Student: Here are the two sequences.
The target, an anti-sigma regulatory factor from Pseudonocardia: MVTVPVRPDPHPVGDPPDAQAWGREPAADGPLLEHRFPGEAARLAAARRELGAWAAATGLDEETVEDLLLASYEAMVNAAEHAYTDGERPVDLSAVCTAGGCVLVTVRDEGRWRPIPADPGHRGRGLAMITNLGDHAEIERGPGGTTVSLWWRR
The starting binder, a nanobody: QVQLQESGGGLVMTGGSLRLSCAVSGRISLINMFAWFRQAPGKEREFVSGMYRRTQTTYSADSVKDRFTISRDKTKNTVYLQMNSLKPEDTAVYYCAAILPDGPPGPPDEEDYYYWGQGTQVTVSS

This is the structural model for those sequences.
Amino acid sequence: MVTVPVRPDPHPVGDPPDAQAWGREPAADGPLLEHRFPGEAARLAAARRELGAWAAATGLDEETVEDLLLASYEAMVNAAEHAYTDGERPVDLSAVCTAGGCVLVTVRDEGRWRPIPADPGHRGRGLAMITNLGDHAEIERGPGGTTVSLWWRR
Amino acid sequence: QVQLQESGGGLVMTGGSLRLSCAVSGRISLINMFAWFRQAPGKEREFVSGMYRRTQTTYSADSVKDRFTISRDKTKNTVYLQMNSLKPEDTAVYYCAAILPDGPPGPPDEEDYYYWGQGTQVTVSS
């Protein structure tokens, strides 16, 4: 039997988030990636490959690029699942270097609004993993879809 | 899959120093935190020191925080435990562990969230 302490905070209490660092404003003349595509497996895989090449060119180290890709791909898979009843509903992927010195990846779906599932575990596991892989995360849900925004410091 | 392999244990005199290594292989993105645990004979395994992978923020059990330092070399994928001012009560098998990102709300099952090495013996003699 393994005795462990109370699980430590994956983002320990310390400096509060720098509101300017977590801004969305693109850096002037910074690199930009924008894709809008149907949520099919081949298109998700292609988007991931292009995002990887884009992210590597931003100066992020290799470990951070892998974190970005894993979190972003999981977000894209979730977006595709939200749009499953209409396979033609798009997934929006964007990536920018922000004025605050971060890389921001945004994944949005326009999935059909539906009631919160009776199984509360449905919304938890993938999203918790996604948020732990970034330096900051914001998740917005509404009747028009879900937007996941993830930041990595450069 | 993540694999962990400790090395660097051995016999050392009271007051001495020892550096443990933990070679990490596999998918690093699956790891939220690296940690060292130890188990003395007849006792339960206890937390020693931990480091969050992304932030590199560290913390240690009160009994060792002034003497032990966890660190990581990203280029070698190796986590270290530098142990200074060793005491006989530090004698234990030391384990490297990797903690997965949290799941949904509610307490996680610890066995699902930890990868473990096989351990390395540290013996501190008077």
Where do they meet?

Tutor: Numbering runs straight along each chain. In the starting model, binder R53, R54, R72 and K74 face acidic target residues, including D61, E63, D67 and D135. Binder Y52 and Y59 lie on the target's proline-rich N-terminal loop, around P8. In CDR3, binder P101 packs against target M129 and N132, while D102 pairs with target R7. Everything said here about structure or binding comes from computed predictions; nothing has been measured.

Student: The first round is Y52K+P101A+G106P. Y52, in CDR2, packs on target P8 and P10 and its side chain hydrogen-bonds to P8's backbone. P101 packs on M129 and N132; G106, also in CDR3, has no steady contact. True or false: this would cost the binder some of its binding to the target.

Tutor: False; a large gain is predicted, and all three edits carry forward. The pose shifts. K52 only brushes target N132, but A101 packs on L133 and its backbone hydrogen-bonds to N132. P106 still touches nothing steadily. Elsewhere, I28 now packs on E63 and N32 on N132. Alanine's smaller size may help CDR3 settle, though no edit is isolated.

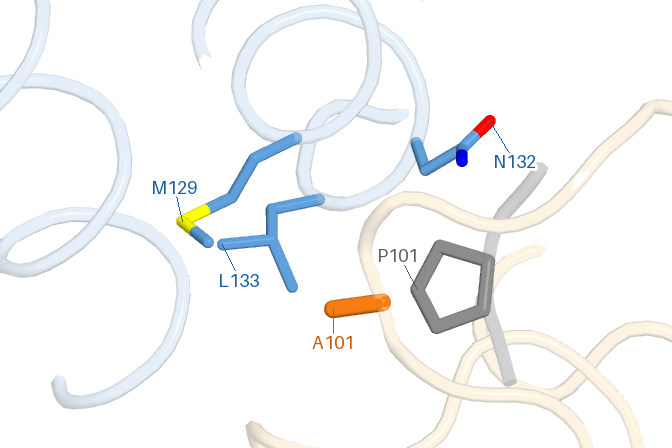
P101A beside target M129, N132 and L133, with the old side chain gray, the new one orange and the target's residues blue. Only one of the repeated predictions is pictured each time, with dashes for its possible hydrogen bonds; the text goes by what most predictions agree on, which may be fewer bonds.

Student: Next, N32L+K52P+G103Q. In the current lead, CDR1's N32 packs on target N132, K52 grazes it, and G103's backbone hydrogen-bonds to it. What's the likely effect?

Tutor: Likely a loss in binding, and a large one by prediction. The current lead stays. The model finds no reliable placement for the variant, so there are no new contacts to read. One plausible reason is bulk: glutamine puts a side chain where glycine has none, right beside N132.

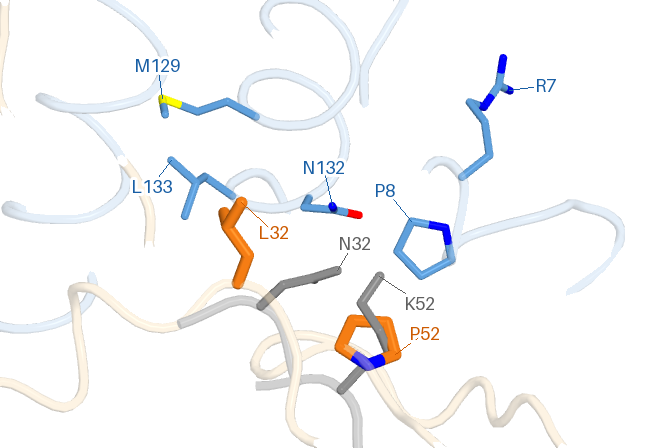
N32L and K52P near target R7, P8, M129, N132 and L133.

Student: Then I28R+T55P+Y59L. I28, in CDR1, packs on target E63, and Y59, in CDR2, packs on P8. T55 has no steady contact. Would this be considered an affinity-maturing change?

Tutor: No, it is predicted to erode affinity clearly, so the lead is unchanged. The pose shifts: R28 sits only loosely near target E66, P55 near P16, and L59 finds no steady partner. R54 picks up packing on G134, D135 and W152, but S29 loses its hydrogen bond to D67. Leucine lacks tyrosine's aromatic ring, which may be why the P8 contact goes.

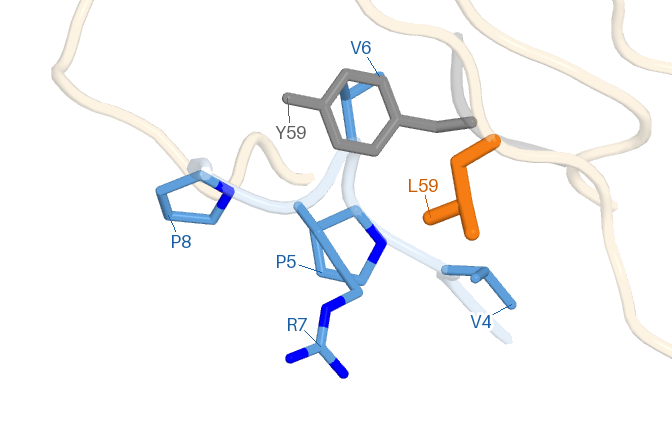
Y59L near target V4, P5, V6, R7 and P8.

Student: Now S29K+T57F+D102Y. S29, in CDR1, hydrogen-bonds to target D67. T57, in CDR2, has no steady contact. D102, in CDR3, now forms a salt bridge with R125 and packs on R125 and M129. What does the edit do to binding?

Tutor: It weakens predicted binding by a wide margin, and the lead holds its place. No dependable pose emerges, so the new side chains can't be assigned partners. Tyrosine is neutral, so losing D102's negative charge opposite R125 is a reasonable suspect, though not an isolated one.

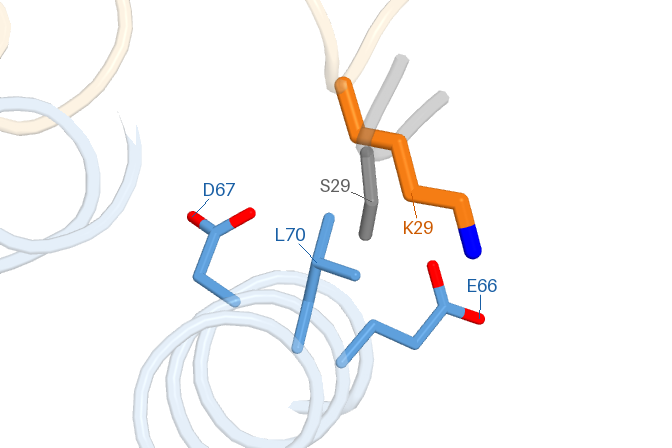
S29K near target E66, D67 and L70.

Student: R27F+N32T+R53E is next. In CDR1, R27 lightly touches target L70 and N32 packs on N132. In CDR2, R53 makes salt bridges with E63 and D67. True or false: relative to the current lead, this would favor binding to the target.

Tutor: False; it is predicted to disfavor binding strongly, and nothing carries forward. Again the model can't place the variant with confidence. R53E swaps a positive charge for a negative one opposite two acids, so repulsion probably contributes.

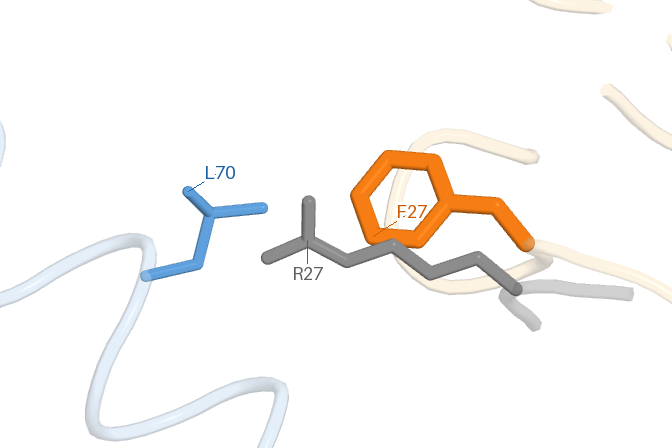
R27F near target L70, with the variant laid onto the earlier design's pose.

Student: Consider S29P+D102Y+G103V. S29 bonds to target D67, D102 pairs with R125, and G103's backbone bonds to N132. Does this disrupt the binder's association with the target?

Tutor: Yes, association is predicted to be badly disrupted, so the lead remains. The variant has no trustworthy pose. As in the earlier D102Y round, the lost negative charge opposite R125 is a likely factor, but proline at 29 and valine at 103 changed too.

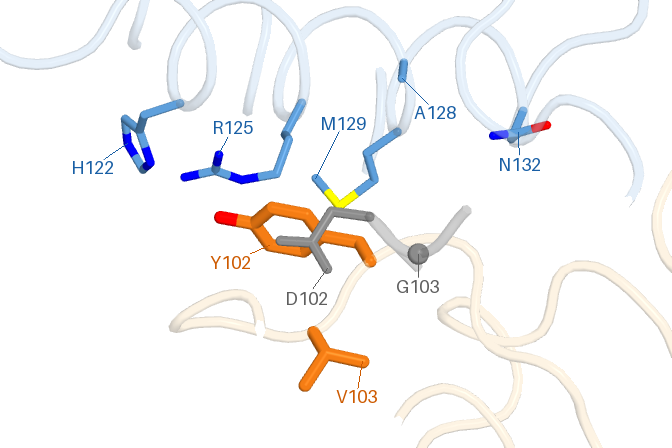
D102Y and G103V near target H122, R125, A128, M129 and N132.

Student: Next comes I28L+K52I+Y59S. I28 packs on target E63, K52 skims N132, and Y59 packs on P8. True or false: this would cost the binder some of its binding.

Tutor: True, a clear loss is predicted, and the lead stands. The pose shifts. L28 is only loosely near E63, I52 has no steady contact, and S59 packs on P12 instead of P8. K74 stops packing on E63, and G103 loses its backbone bond to N132. Serine is small and has no ring, which may explain the lost P8 packing.

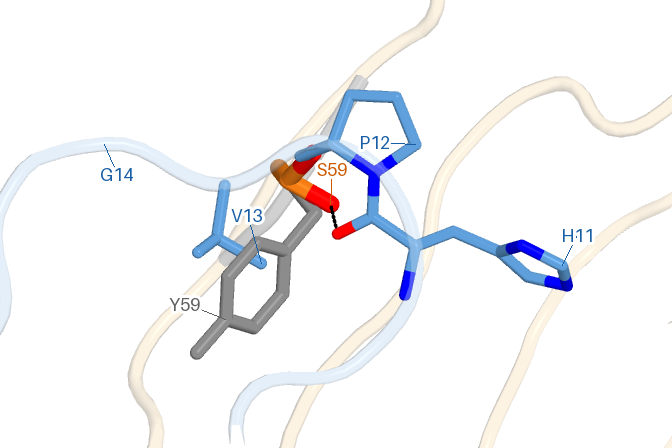
Y59S near target H11, P12, V13 and G14, with the old binder laid onto the new pose.

Student: What's the likely effect of R27K+I28R+S29F+D102A? R27 lightly touches target L70, I28 packs on E63, S29 bonds to D67, and D102 pairs with R125 while packing on R125 and M129.

Tutor: Likely a loss in binding, predicted to be large; the lead is kept. R28 does form a salt bridge with E63, and F29 packs on L70. K27 has no steady contact, and A102 keeps only packing on R125. Alanine carries no charge to pair with R125, and the new contacts don't appear to make up for that.

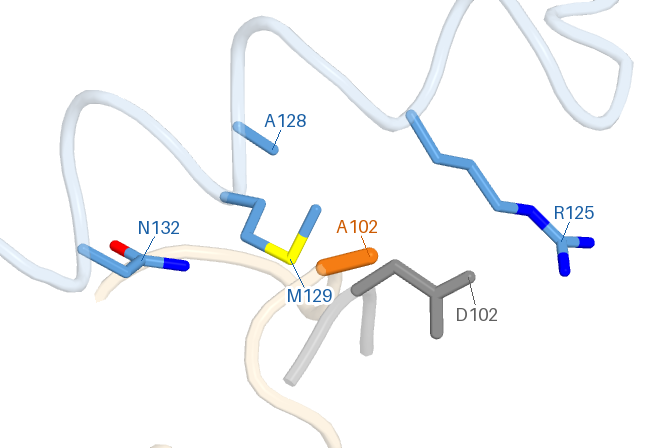
D102A near target R125, A128, M129 and N132.

Student: Would S29R+N32Y+G103V be considered an affinity-maturing change? S29 bonds to target D67, N32 packs on N132, and G103's backbone bonds to N132.

Tutor: No, affinity is predicted to erode sharply, and the lead is untouched. Y32 still packs on N132, but R29 only grazes E66, D67 and L133. V103 merely skims A128 and N132, without the backbone bond. The pose shifts, bringing K74 a salt bridge with E63 while I28 loses its packing there. Valine's added bulk at 103 is a plausible cause.

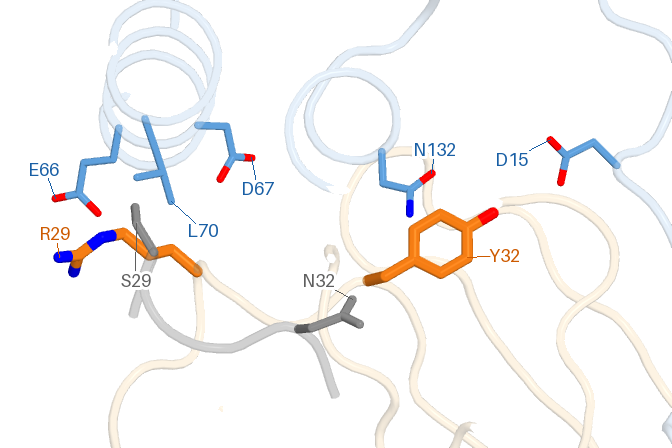
S29R and N32Y near target D15, E66, D67, L70 and N132.

Student: Take R53Y+R54H+A101M. R53 pairs with target E63 and D67. R54 pairs with D67 and D135, hydrogen-bonds to T64, and packs on T64 and L133. A101 packs on L133, and its backbone bonds to N132. What does this do to binding?

Tutor: It weakens predicted binding greatly; the lead doesn't change. There is no confident placement to interpret. Tyrosine is neutral and histidine mostly so, which probably leaves the target's acids without their positive partners. Methionine's extra size at 101 can't be ruled out.

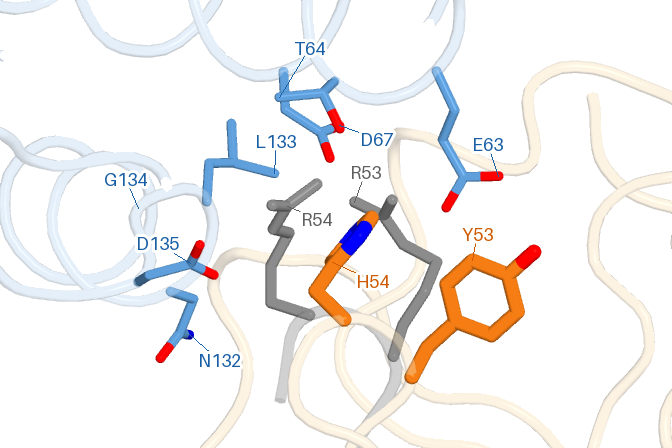
R54H and R53Y near target E63, T64, D67, N132, L133, G134 and D135, with the variant laid onto the earlier design's pose.

Student: I28R+R53D+Y59Q, then. I28 packs on target E63, R53 pairs with E63 and D67, and Y59 packs on P8. True or false: relative to the current lead, this would favor binding.

Tutor: False; binding is predicted to be strongly disfavored, and the lead stays put. The model settles on no reliable pose. Aspartate at 53 would set negative against negative, a likely problem even with a positive R28 nearby.

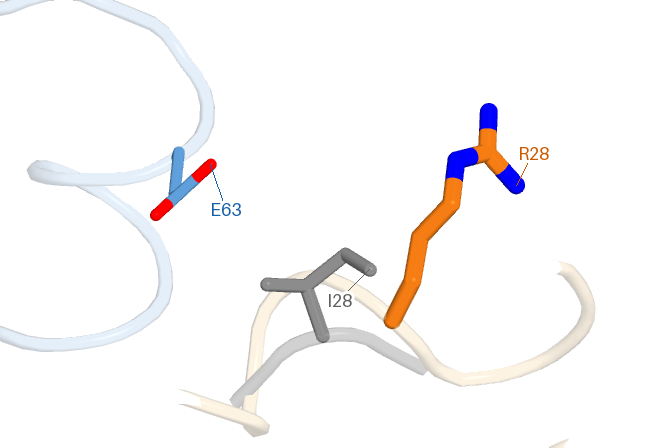
I28R near target E63, with the variant laid onto the earlier design's pose.

Student: Does N32Q+R53K+R54T+D102Q disrupt the association? N32 packs on target N132, R53 pairs with E63 and D67, R54 with D67 and D135, and D102 with R125.

Tutor: Yes, severely, according to the prediction, so the lead survives. Q32 still packs on N132, K53 pairs with D67 alone, T54 packs on L133, and Q102 packs on R125 and M129. In the shifted pose, K52's side chain hydrogen-bonds to N132's backbone, but S29 loses D67. Threonine and glutamine are neutral, so the salt bridges at 54 and 102 are gone, which probably matters.

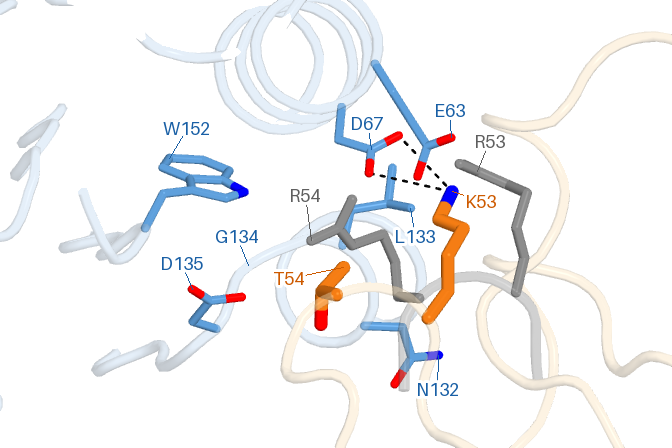
R54T and R53K near target E63, D67, N132, L133, G134, D135 and W152.

Student: Next, N32S+R54E+Y59W+G103N. N32 packs on target N132, R54 pairs with D67 and D135, Y59 packs on P8, and G103's backbone bonds to N132. True or false: this would cost the binder some of its binding.

Tutor: True, a large loss is predicted, and the lead is retained. No pose is dependable enough to show new contacts. R54E faces acids with another acid, so repulsion is the simplest inference. Tryptophan keeps an aromatic ring at 59, but this round can't test it separately.

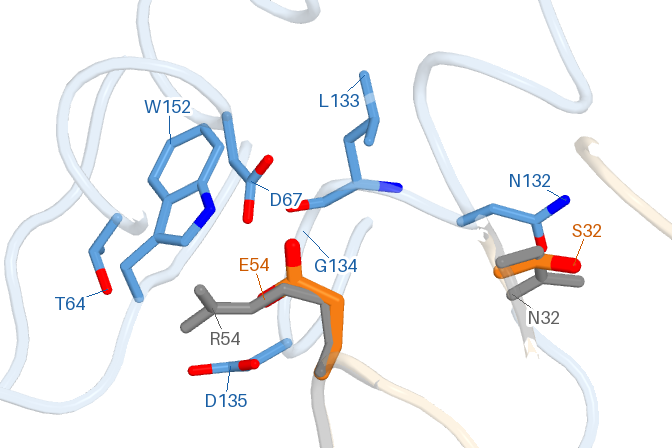
R54E and N32S near target T64, D67, N132, L133, G134, D135 and W152, with the variant laid onto the earlier design's pose.

Student: What's the likely effect of I28V+Q56G+L100A+P108S? I28 packs on target E63. Q56 in CDR2 and L100 and P108 in CDR3 have no steady contacts in the current lead.

Tutor: Likely a gain in binding, a clear one by prediction, so all four edits join the lead. V28 still packs on E63, and the other three positions still touch nothing steadily. The contacts don't explain the improvement.

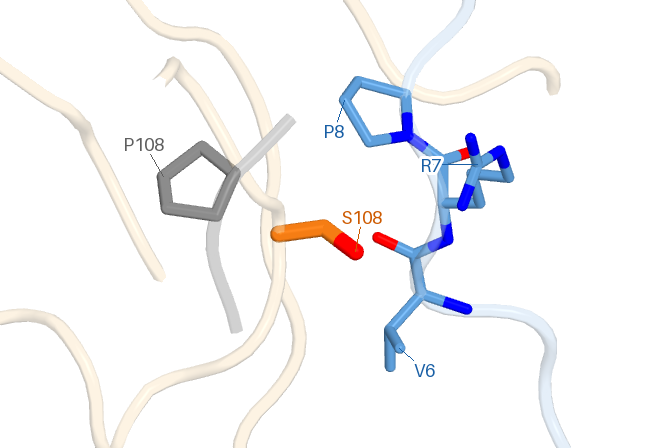
P108S near target V6, R7 and P8, with the old binder laid onto the new pose.

Student: And T55S+P104N+Y114K? T55 barely reaches target D135; P104 and Y114, both in CDR3, have no steady contact. Would this be considered affinity-maturing?

Tutor: Yes, affinity is predicted to improve clearly, and these three edits carry forward too. N104 comes lightly near N132, while S55 and K114 have no steady contact. Y59's backbone gains a hydrogen bond to D9. These changes are modest, and they don't show which edit helps.

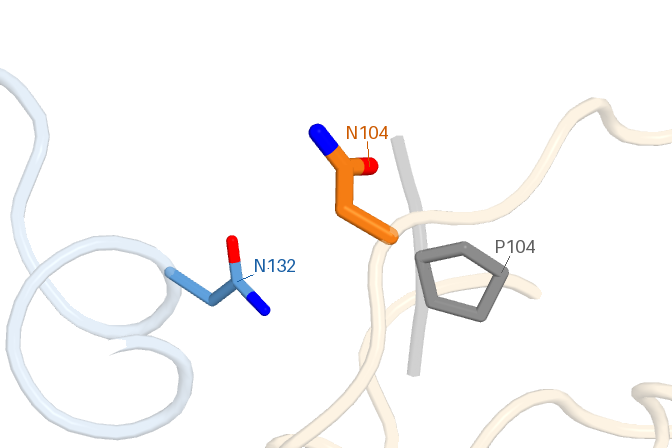
P104N near target N132.

Student: Now V28Y+R54K+T58K+D102Q. V28 packs on target E63, R54 pairs with D67 and D135, T58 hydrogen-bonds to D9 through both backbone and side chain, and D102 pairs with R125. What does this do to binding?

Tutor: It weakens predicted binding heavily, and the lead is unchanged. The variant has no reliable pose. K54 keeps a positive charge, so charge loss there isn't the answer; neutral glutamine opposite R125 is one likely contributor.

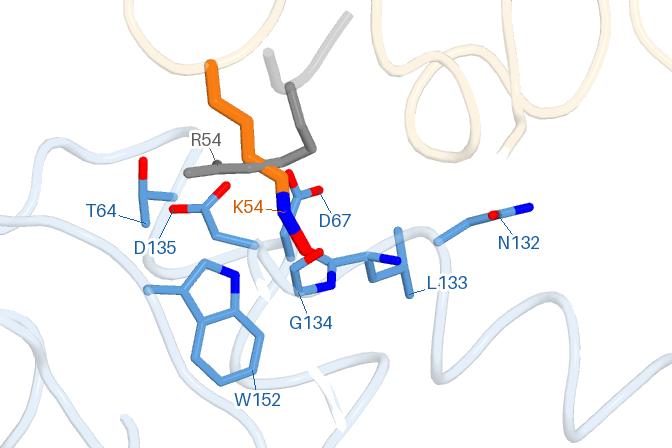
R54K near target T64, D67, N132, L133, G134, D135 and W152.

Student: So which design is best overall?

Tutor: The one from the T55S+P104N+Y114K round, predicted to bind far better than the start.
The best design: QVQLQESGGGLVMTGGSLRLSCAVSGRVSLINMFAWFRQAPGKEREFVSGMKRRSGTTYSADSVKDRFTISRDKTKNTVYLQMNSLKPEDTAVYYCAAIAADGNPPPSDEEDYKYWGQGTQVTVSS

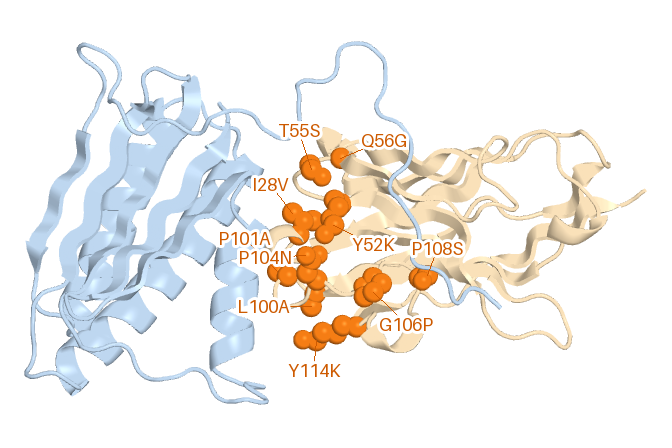
The whole final complex, target pale blue and binder pale orange, with side chains that differ from the start as orange spheres.

Student: What does this target want from a binder?

Tutor: The predictions favor positive charge facing its acidic patch: R53 toward E63 and D67, and R54 toward D67 and D135. Lysine at either position also appeared in losing rounds, so arginine is the safer choice. R72 and K74 add positive charge near E63 and D61, but were never varied. At 102, keep the negative charge for R125; every neutral replacement came in a losing round.

Around N132, keep G103 free of a side chain and keep N32, since every replacement tried at either lost. Small A101 suits the best pose. S29 serves D67 with a hydrogen bond, and larger or rigid replacements there fared badly. Y59 covers V6, R7 and P8, so avoid trading it for something small or non-aromatic; T58 holds D9. V28 is a compact fit beside E63.

Avoid acids facing the acidic patch, and don't count on one new salt bridge to rescue other losses. Edits always came in groups, so each position's own share remains uncertain.